# Shaping a nanobody against a tetratricopeptide repeat protein

The target is a tetratricopeptide repeat protein from Chloroflexota, and the sequence used may be a single domain of it. The site is a mostly helical surface that mixes aromatic and aliphatic side chains with polar and charged ones.

Target sequence: MNNQQDMDAKIGQAWKAHYDGDDASAVEMFLQLVEEDPNNIDALWGLGLSYRDLDDLENAVQAFQRVKELVTRLLETEAGELGRYFMLNRMVDQQLQQIGDFLG

Starting nanobody (VHH): DVQLVESGGGLVQPGGSLRLSCAASESISSFFGMAWYRQGPGEQRELVAVIFSRDNTDYADSVKGRFTISRDNAKNMVYLLMSNLRPEDTAVYYCNRLFGNPWGQGTQVTVSS

Predicted complex (target, then binder):
């Protein structure tokens, strides 16, 4: 079963919808990807941005909060060797702060 | 099978500028969020710049205001314009998808005082 290759292709289609400005389709596609793999940070990030573009800020917060949870665990269980999760932790805090300011 | 070829590195004096280029193979376009990383001697690879959508970019604090990531979709290229370079910027620079593998050979940037 080669689900990772299928997921990479579907992620690409979802990101293309987002880049094209069709965020309603992007949300639908990213939601399916997250249901197949709830730990997929790439899909969760795309979902958060797509909800934000649709002005669905509460669902955008939920997606980025899930990213925050996953990144926090990865930092605790891995040495942070790639630096990637350390920076993602800060980037997701920035997203949450921006949306939080907007929500009041 | 994704191939990424970094180029544009070299030796530069502090305060100088370089423009790095990343040519991606046909299987990876810049639509997944493309990034530049760097790895200094004895250090871990660190993310320095990311570009998601057209102008949705972010940078590590150490390079904000000095580095600019961009892309050219028609040429399937990603760029890193580095200005006001410091000795601390000395590293091998790599481009990749934000969550992608494998890594290319990178391009060496050396900032010598």
């Amino acid at each position: 079963m080669n689900n990772q290759q299928d997921m990479d292709a579907k992620i690409g289609q979802a990101w293309k919808a987002h880049y094209d400005g069709d965020d309603a389709s992007a949300v639908e596609m990213f939601l399916q990807l997250v249901e197949e793999d709830p730990n997929n940070i790439d899909a969760l990030w795309g979902l958060g941005l797509s909800y934000r573009d649709l002005d669905d800020l509460e669902n955008a917060v939920q997606a980025f909060q899930r990213v925050k949870e996953l990144v926090t665990r990865l930092l605790e269980t891995e040495a942070g060797e790639l630096g990637r999760y350390f920076m993602l932790n800060r980037m997701v805090d920035q997203q949450l702060q921006q949306i939080g300011d907007f929500l009041g | 099978d994704v191939q990424l070829v970094e180029s544009g590195g070299g030796l530069v004096q502090p305060g100088g500028s370089l423009r790095l280029s990343c040519a991606a193979s046909e299987s990876i376009s810049s639509f997944f969020g493309m990034a530049w990383y760097r790895q200094g001697p004895g250090e871990q690879r660190e993310l320095v710049a990311v570009i998601f959508s057209r102008d949705n970019t972010d940078y590590a604090d150490s390079v904000k205001g000095r580095f600019t990531i961009s892309r050219d979709n028609a040429k399937n290229m990603v760029y890193l314009l580095m200005s006001n370079l410091r000795p601390e910027d000395t590293a091998v620079y790599y481009c990749n998808r934000l969550f992608g593998n494998p890594w290319g050979q990178g391009t060496q940037v050396t900032v010598s005082s």

All structures and outcomes here are computed, so each change in binding is a prediction rather than a measurement. Residues are numbered sequentially along each chain, not by an antibody scheme. Every swap is in the binder, and each mutant is built on and compared with the parent sequence, the best design so far.

## The CDR loops over the helical face

Problem: What does p.Val50Lys/p.Phe99Asn do?

Solution: Predicted affinity falls. Binder Val50 rests on target Met91, and binder Phe99 on target Ile41, Asp42, Arg84 and Leu88. The mutant cannot be placed reliably. Trading hydrophobic groups for polar ones may remove needed packing, though neither swap can be blamed alone.

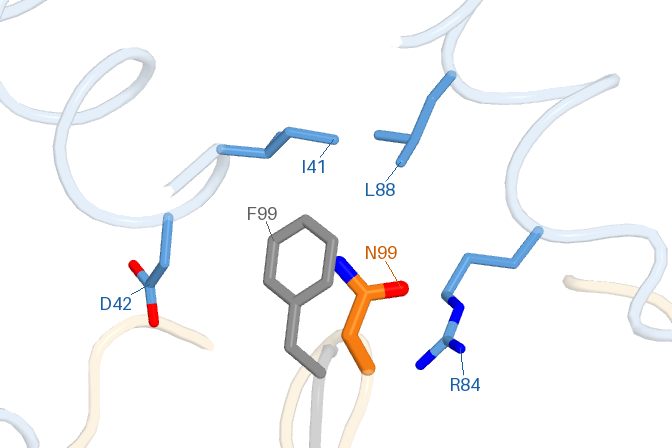
The p.Phe99Asn swap laid onto the parent's pose, with the old side chain gray, the new one orange, and target Ile41, Asp42, Arg84 and Leu88 blue. Throughout, dashed lines are the polar contacts of just the one model drawn; only those that persist from model to model count as bonds in the text.

Problem: How does p.Leu98Arg fare in CDR3?

Solution: It ranks worse. The leucine only grazes target Arg84 and Leu88, yet the mutant has no dependable binding mode. A positive charge beside that target arginine may be unwelcome.

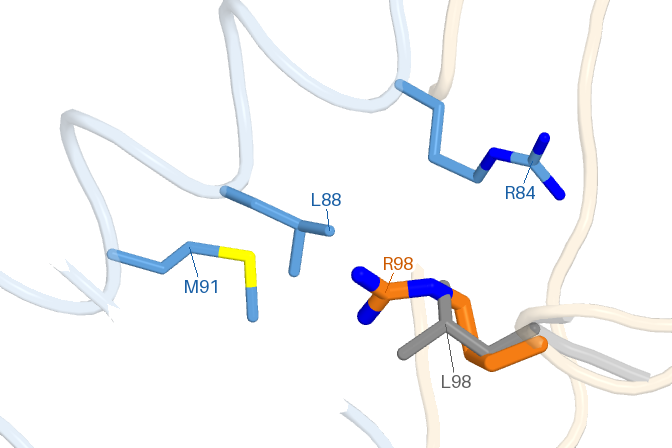
The p.Leu98Arg swap laid onto the parent's pose, near target Arg84, Leu88 and Met91.

Problem: What follows from p.Phe52Gly/p.Asp58Ser in CDR2?

Solution: The pair is expected to hurt. The phenylalanine lies against target Trp45 and Met91, while the aspartate brushes target Met91 and Gln94. The mutant's placement is uncertain, but glycine plausibly leaves a hydrophobic patch uncovered.

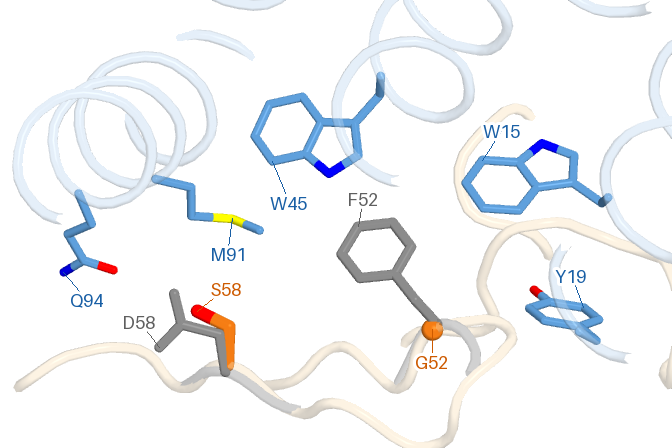
The p.Phe52Gly/p.Asp58Ser swaps laid onto the parent's pose, near target Trp45, Met91 and Gln94.

Problem: What about p.Gly33Ala/p.Leu98Thr?

Solution: This mutant is inferior by the score, so the starting design remains the parent sequence. The glycine lightly touches target Tyr19, and the leucine target Arg84 and Leu88. With no trustworthy structure of the mutant complex, these faint contacts leave the loss unexplained.

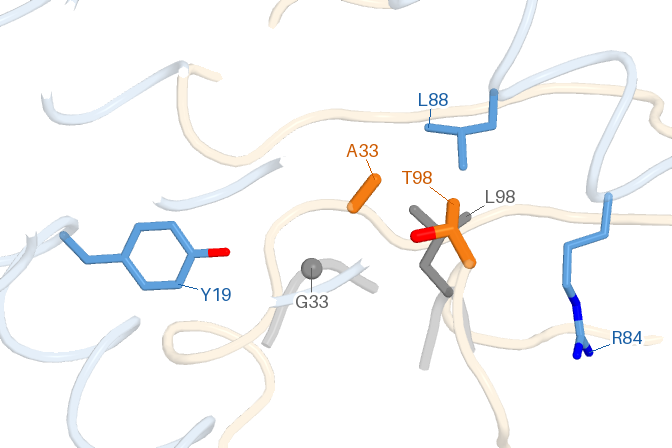
The p.Gly33Ala/p.Leu98Thr swaps with target Tyr19, Arg84 and Leu88.

Problem: How does p.Ser30Gly/p.Phe52Ile compare?

Solution: Predicted affinity rises sharply, and both swaps enter the parent sequence. Binder Ser30 has no stable contact, whereas glycine skims target Gly12, Trp15 and Lys16. Isoleucine keeps the ring's partners, target Trp45 and Met91.

Elsewhere, binder Phe32 reaches target Leu88 but loses its backbone hydrogen bond to target Tyr19. Binder Val50 meets target Met87, and binder Tyr37 hydrogen-bonds to target Arg84. A smaller, branched side chain may let the surfaces settle together, although glycine's flexibility could also contribute.

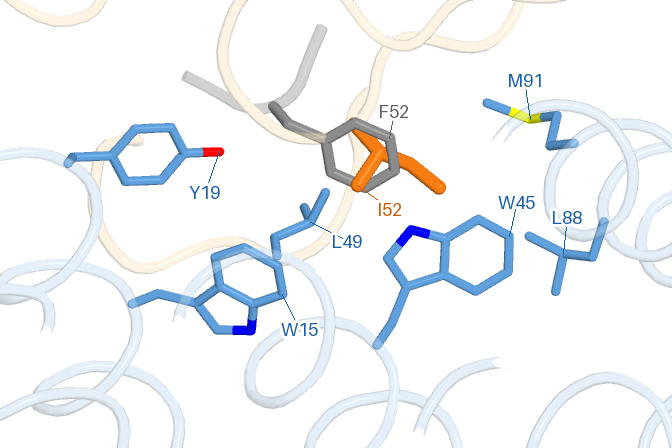
The p.Phe52Ile swap among target Trp15, Trp45, Leu49 and Met91.

## CDR2 beside target Tyr19, Trp45 and Met91

Problem: What happens with p.Ile52Phe/p.Ser53Pro?

Solution: It ranks far worse. Phenylalanine keeps target Met91 but loses target Trp45. Binder Ser53 hydrogen-bonds to target His18 and, through backbone, to target Tyr19, while proline simply lies against target Trp15. Binder Arg54 also loses its bond to the backbone of target Tyr19. Added bulk and lost hydrogen bonds may both matter.

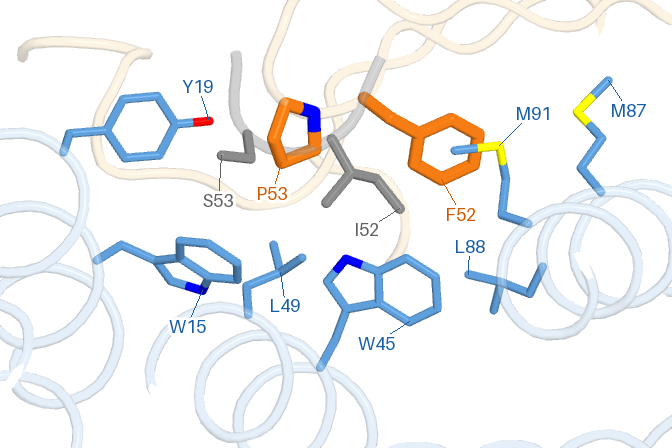
The p.Ile52Phe/p.Ser53Pro swaps with target Trp15, Tyr19, Trp45 and Met91.

Problem: What is the effect of p.Val50Arg/p.Ser53Phe?

Solution: Predicted affinity falls steeply. The valine sits on target Met87 and Met91, and the serine bonds to target His18 and Tyr19. No convincing complex emerges for the mutant, perhaps because two large side chains, one charged, crowd spaces suited to small ones.

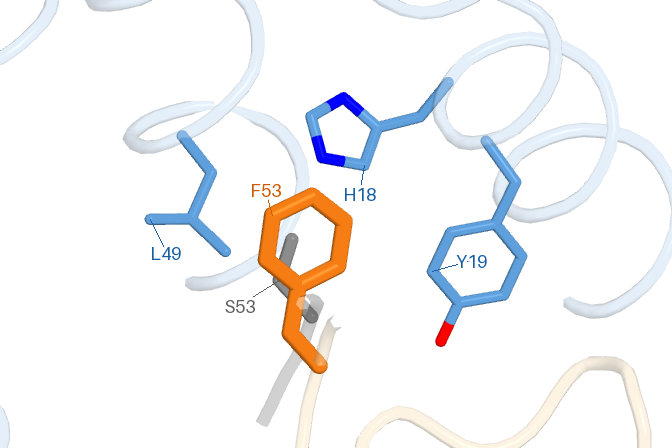
The p.Ser53Phe swap beside target His18, Tyr19 and Leu49.

Problem: Where does p.Ile52Leu rank?

Solution: It ranks worse. Leucine still contacts target Trp45 and Met91, but binder Ser53 and Arg54 lose hydrogen bonds to target Tyr19, and binder Asn56 loses one to target Gln95. A new salt bridge from binder Arg54 to target Asp53 apparently does not compensate. Since the two residues are isomers, the position of the branch seems to affect how the loop sits.

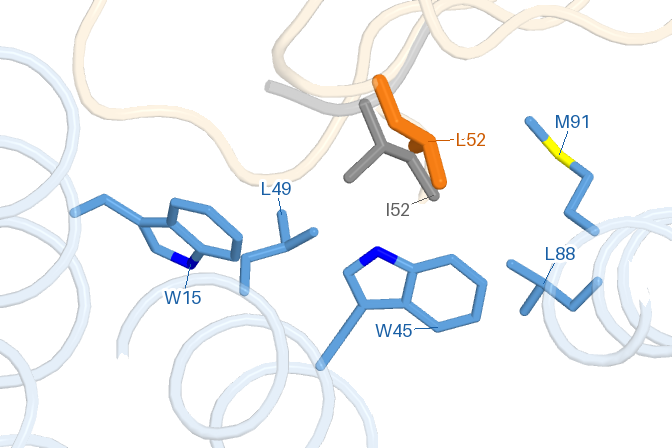
The p.Ile52Leu swap facing target Trp45, Leu49 and Met91.

## CDR1 and CDR2 around the aromatic patch

Problem: What does p.Phe32Met do in CDR1?

Solution: It is expected to help and joins the parent sequence. Methionine retains target Trp15, Asp42 and Trp45, gives up target Leu88, and adds a backbone hydrogen bond to target Tyr19. Binder Arg54 gains a bond to the backbone of target His18, while binder Ser53 loses its bond to target Tyr19. A flexible hydrophobic chain may fit against the tryptophans more easily than a rigid ring.

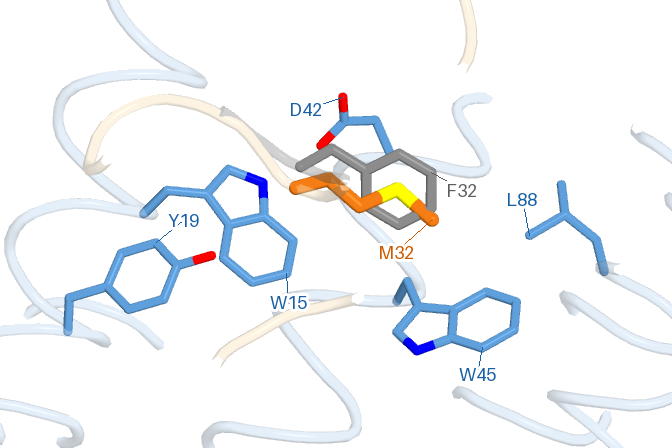
The p.Phe32Met swap among target Trp15, Tyr19, Asp42 and Trp45.

Problem: How does p.Asn56Leu fare?

Solution: Predicted affinity is about level, and the swap is not kept. A hydrogen bond to target Gln95 gives way to nonpolar contact with target Leu49, possibly an even trade.

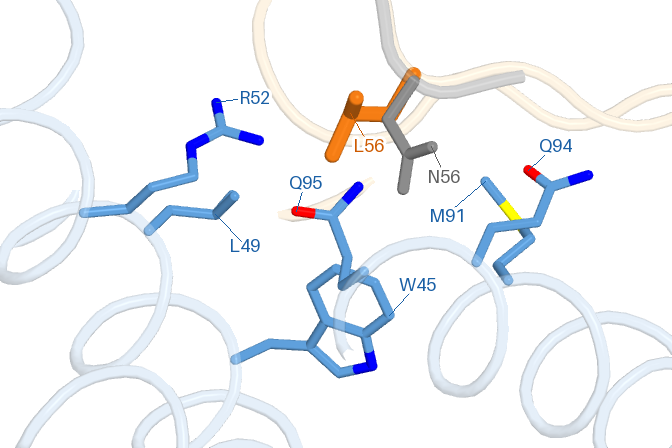
The p.Asn56Leu swap near target Leu49, Arg52 and Gln95.

Problem: What does p.Ser53Pro do by itself?

Solution: It is far inferior by the score. Proline contacts target Trp15, Tyr19 and Leu49 but forfeits the serine's hydrogen bond to target His18. Binder Met32 loses its bond to target Tyr19, and binder Arg54 its bonds to the backbone of target His18 and Tyr19. Proline lacks both a hydroxyl and an amide hydrogen and restricts the backbone, which probably disrupts this network.

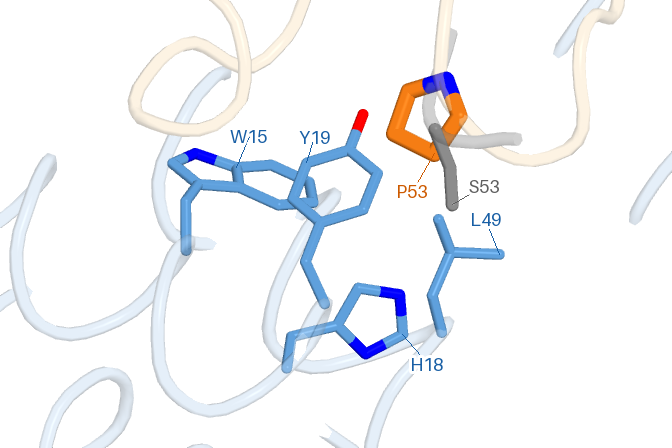
The p.Ser53Pro swap with target Trp15, His18, Tyr19 and Leu49.

Problem: What comes of p.Ile28Val/p.Met32Gln?

Solution: Predicted affinity falls. Valine loses the isoleucine's faint contact with target Tyr19. Glutamine only brushes target Trp15 and Asp42, where methionine nestles against both and against target Trp45. Backbone bonds from binder positions 31 and 32 to target Tyr19 also vanish. A polar amide probably suits this aromatic patch poorly, though that swap is not tested alone.

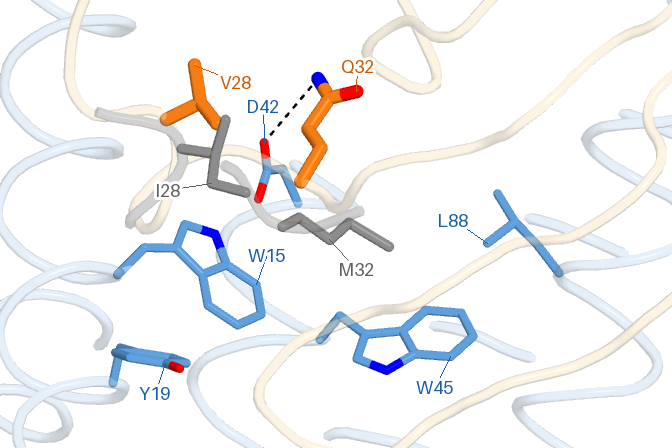
The p.Ile28Val/p.Met32Gln swaps near target Trp15, Tyr19, Asp42 and Trp45.

## The end of CDR2, near target Arg90 and Gln94

Problem: How does p.Asp58Tyr/p.Tyr59Leu compare?

Solution: The pair is expected to hurt. Binder Asp58 lies against target Met87 and Met91 and forms a salt bridge with target Arg90. Tyrosine extends the contact to target Gln94 but replaces the bridge with a hydrogen bond. At binder position 59, a backbone bond to target Arg90 gives way to a glancing touch on target Met87. Broader packing seems not to repay these polar losses.

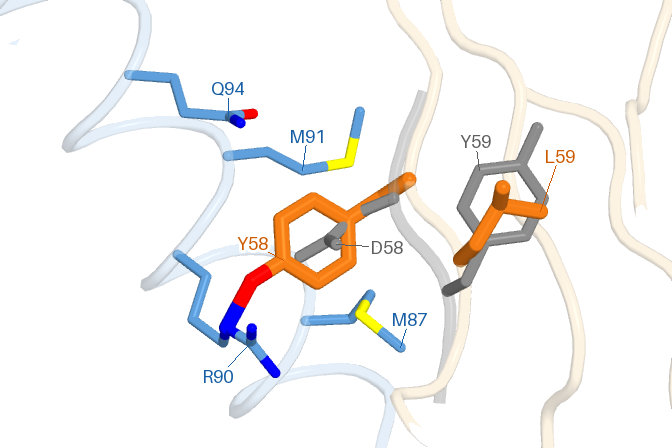
The p.Asp58Tyr/p.Tyr59Leu swaps against target Met87, Arg90, Met91 and Gln94.

Problem: What about p.Thr57Met?

Solution: It ranks about the same, and threonine stays. Light contact with target Met91 and Gln94 becomes a backbone hydrogen bond to the latter. Binder Ser53 regains its bond to target Tyr19, but binder Arg54 loses a bond to target His18 and its packing against target Tyr19. Gains and losses may cancel.

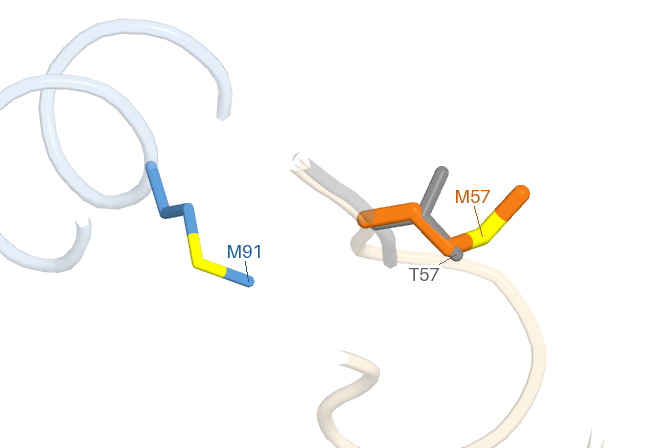
The p.Thr57Met swap beside target Met91.

Problem: What happens with p.Ser29Thr/p.Asp58Tyr?

Solution: Predicted affinity falls a long way. Threonine leans on target Lys16 and Tyr19 but lacks the serine's backbone-to-backbone bond with that lysine. Tyrosine again replaces the salt bridge to target Arg90 with a hydrogen bond, and binder Tyr59 loses its backbone bond there. Both mutants carrying p.Asp58Tyr lose ground, which casts suspicion on it without isolating it.

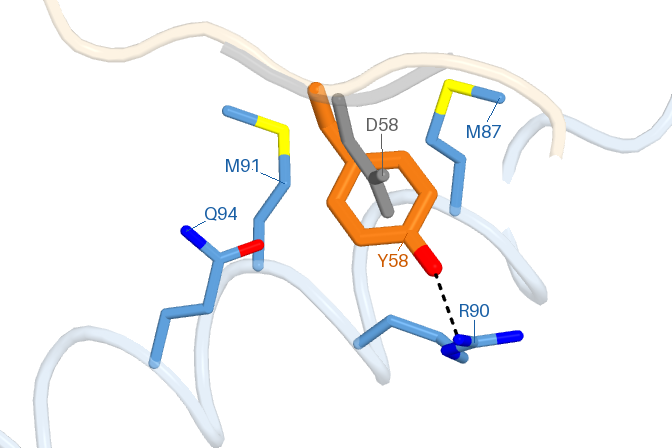
The p.Asp58Tyr swap with target Met87, Arg90, Met91 and Gln94.

## Across the three CDR loops

Problem: What is the effect of p.Phe99Gln?

Solution: Predicted affinity hardly moves, and the parent sequence stands. The ring lies against target Arg84, Tyr85 and Leu88, whereas glutamine just grazes target Asp42 and Arg84. The lost packing costs surprisingly little, suggesting that this parent does not depend on it.

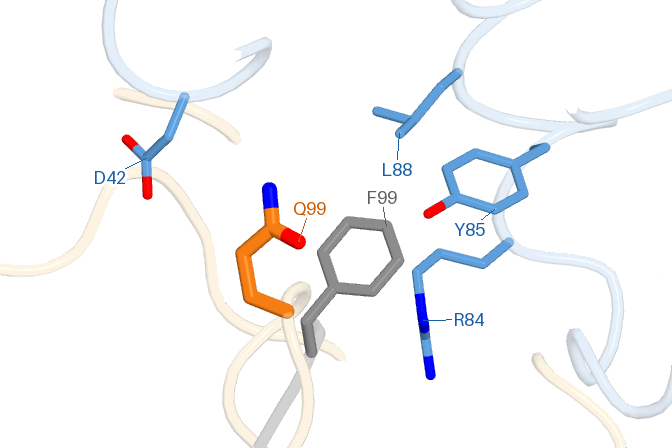
The p.Phe99Gln swap near target Asp42, Arg84, Tyr85 and Leu88.

Problem: What does p.Ile52Phe do alone?

Solution: It ranks far worse. Both residues contact target Trp45 and Met91, but with the ring present, binder Val50 leaves target Met91 and binder Arg54 loses its bonds to the backbone of target His18 and Tyr19. Binder Gly30 is unchanged, so this isolates the value of isoleucine. The larger ring probably displaces its neighbours.

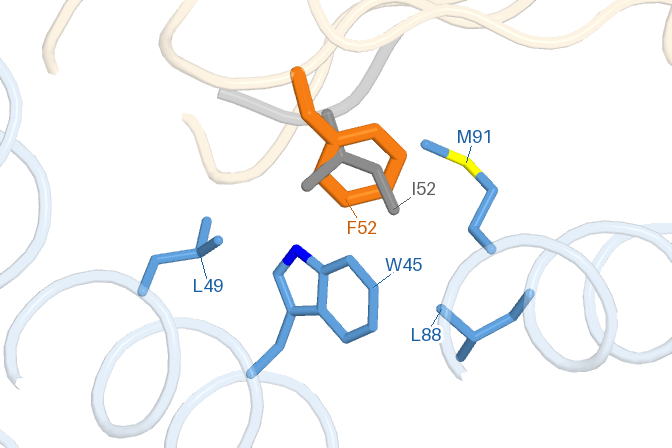
The p.Ile52Phe swap among target Trp45, Leu49, Leu88 and Met91.

Problem: How does p.Arg54Ser/p.Phe99Tyr fare?

Solution: It is inferior by the score. The arginine bonds to the backbone of target His18 and Tyr19, rests on the latter and pairs with target Asp53, while serine makes no lasting contact. Tyrosine keeps only target Arg84 among the phenylalanine's partners. Since binder position 99 tolerates glutamine, losing the arginine is the likelier cause, though this is unproven.

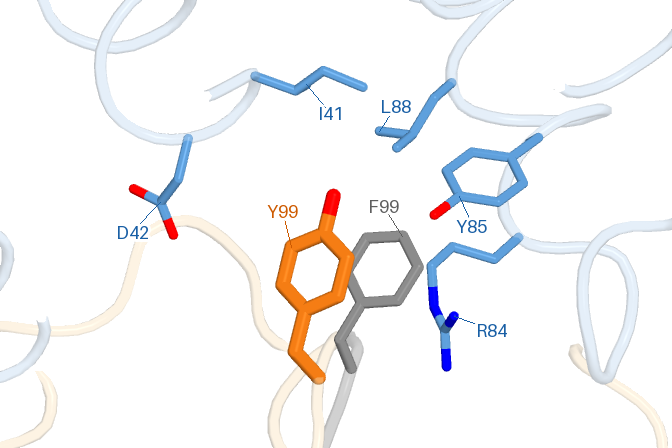
The p.Phe99Tyr swap beside target Asp42, Arg84, Tyr85 and Leu88.

Problem: What follows from p.Gly33Ser/p.Asn56Asp?

Solution: Predicted affinity rises, and both swaps are kept. Binder position 33 has no stable target contact before or after, and aspartate retains the asparagine's hydrogen bond to target Gln95. Binder Arg71 stops packing against target Tyr19. These contacts do not explain the gain. Serine might steady CDR1, or the new negative charge might suit nearby target Arg52.

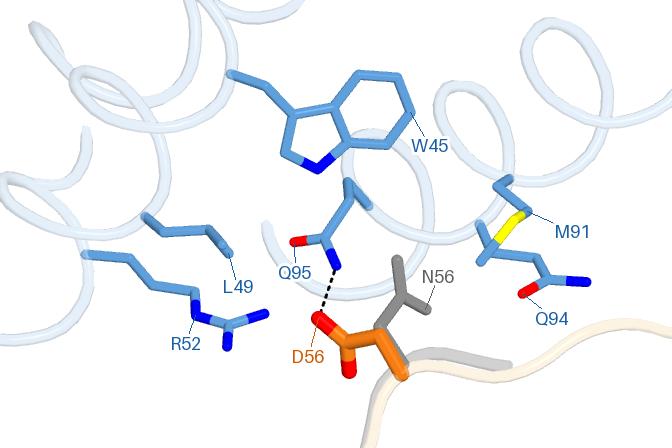
The p.Asn56Asp swap near target Trp45, Arg52 and Gln95.

## The whole interface

The best design carries p.Ser30Gly/p.Phe32Met/p.Gly33Ser/p.Phe52Ile/p.Asn56Asp. It ranks far better than the start, and its interface is predicted with confidence.

Final sequence: DVQLVESGGGLVQPGGSLRLSCAASESISGFMSMAWYRQGPGEQRELVAVIISRDDTDYADSVKGRFTISRDNAKNMVYLLMSNLRPEDTAVYYCNRLFGNPWGQGTQVTVSS

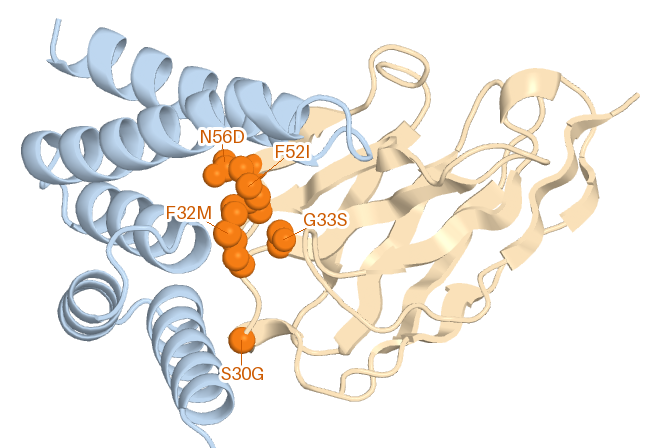
The final complex, with the target pale blue, the binder pale orange and side chains that differ from the start as orange spheres.

The predictions favor a hydrophobic centre in which shape matters more than bulk. The clearest preference is isoleucine at binder position 52, over target Trp45 and Met91, where leucine ranks worse and phenylalanine far worse. Flexible methionine is preferred at binder position 32, against target Trp15 and Trp45. Binder Val50 covers target Met87 and Met91, and binder Leu98 meets target Arg84 and Leu88.

Around this centre, the predictions favor keeping the polar links: small binder Ser53 bonded to target His18, long binder Arg54 reaching that histidine's backbone and target Asp53, and acidic binder Asp58 paired with target Arg90. The evidence for the last two comes only from double swaps, as does the benefit of binder Ser33 with Asp56. Binder positions 56, 57 and 99 each tolerate a quite different side chain.

The changes to avoid, by these predictions, are a ring at binder position 52, proline at 53 and arginine at 98. With less certainty, they also disfavor long, positively charged side chains at binder position 50 and a polar amide at 32.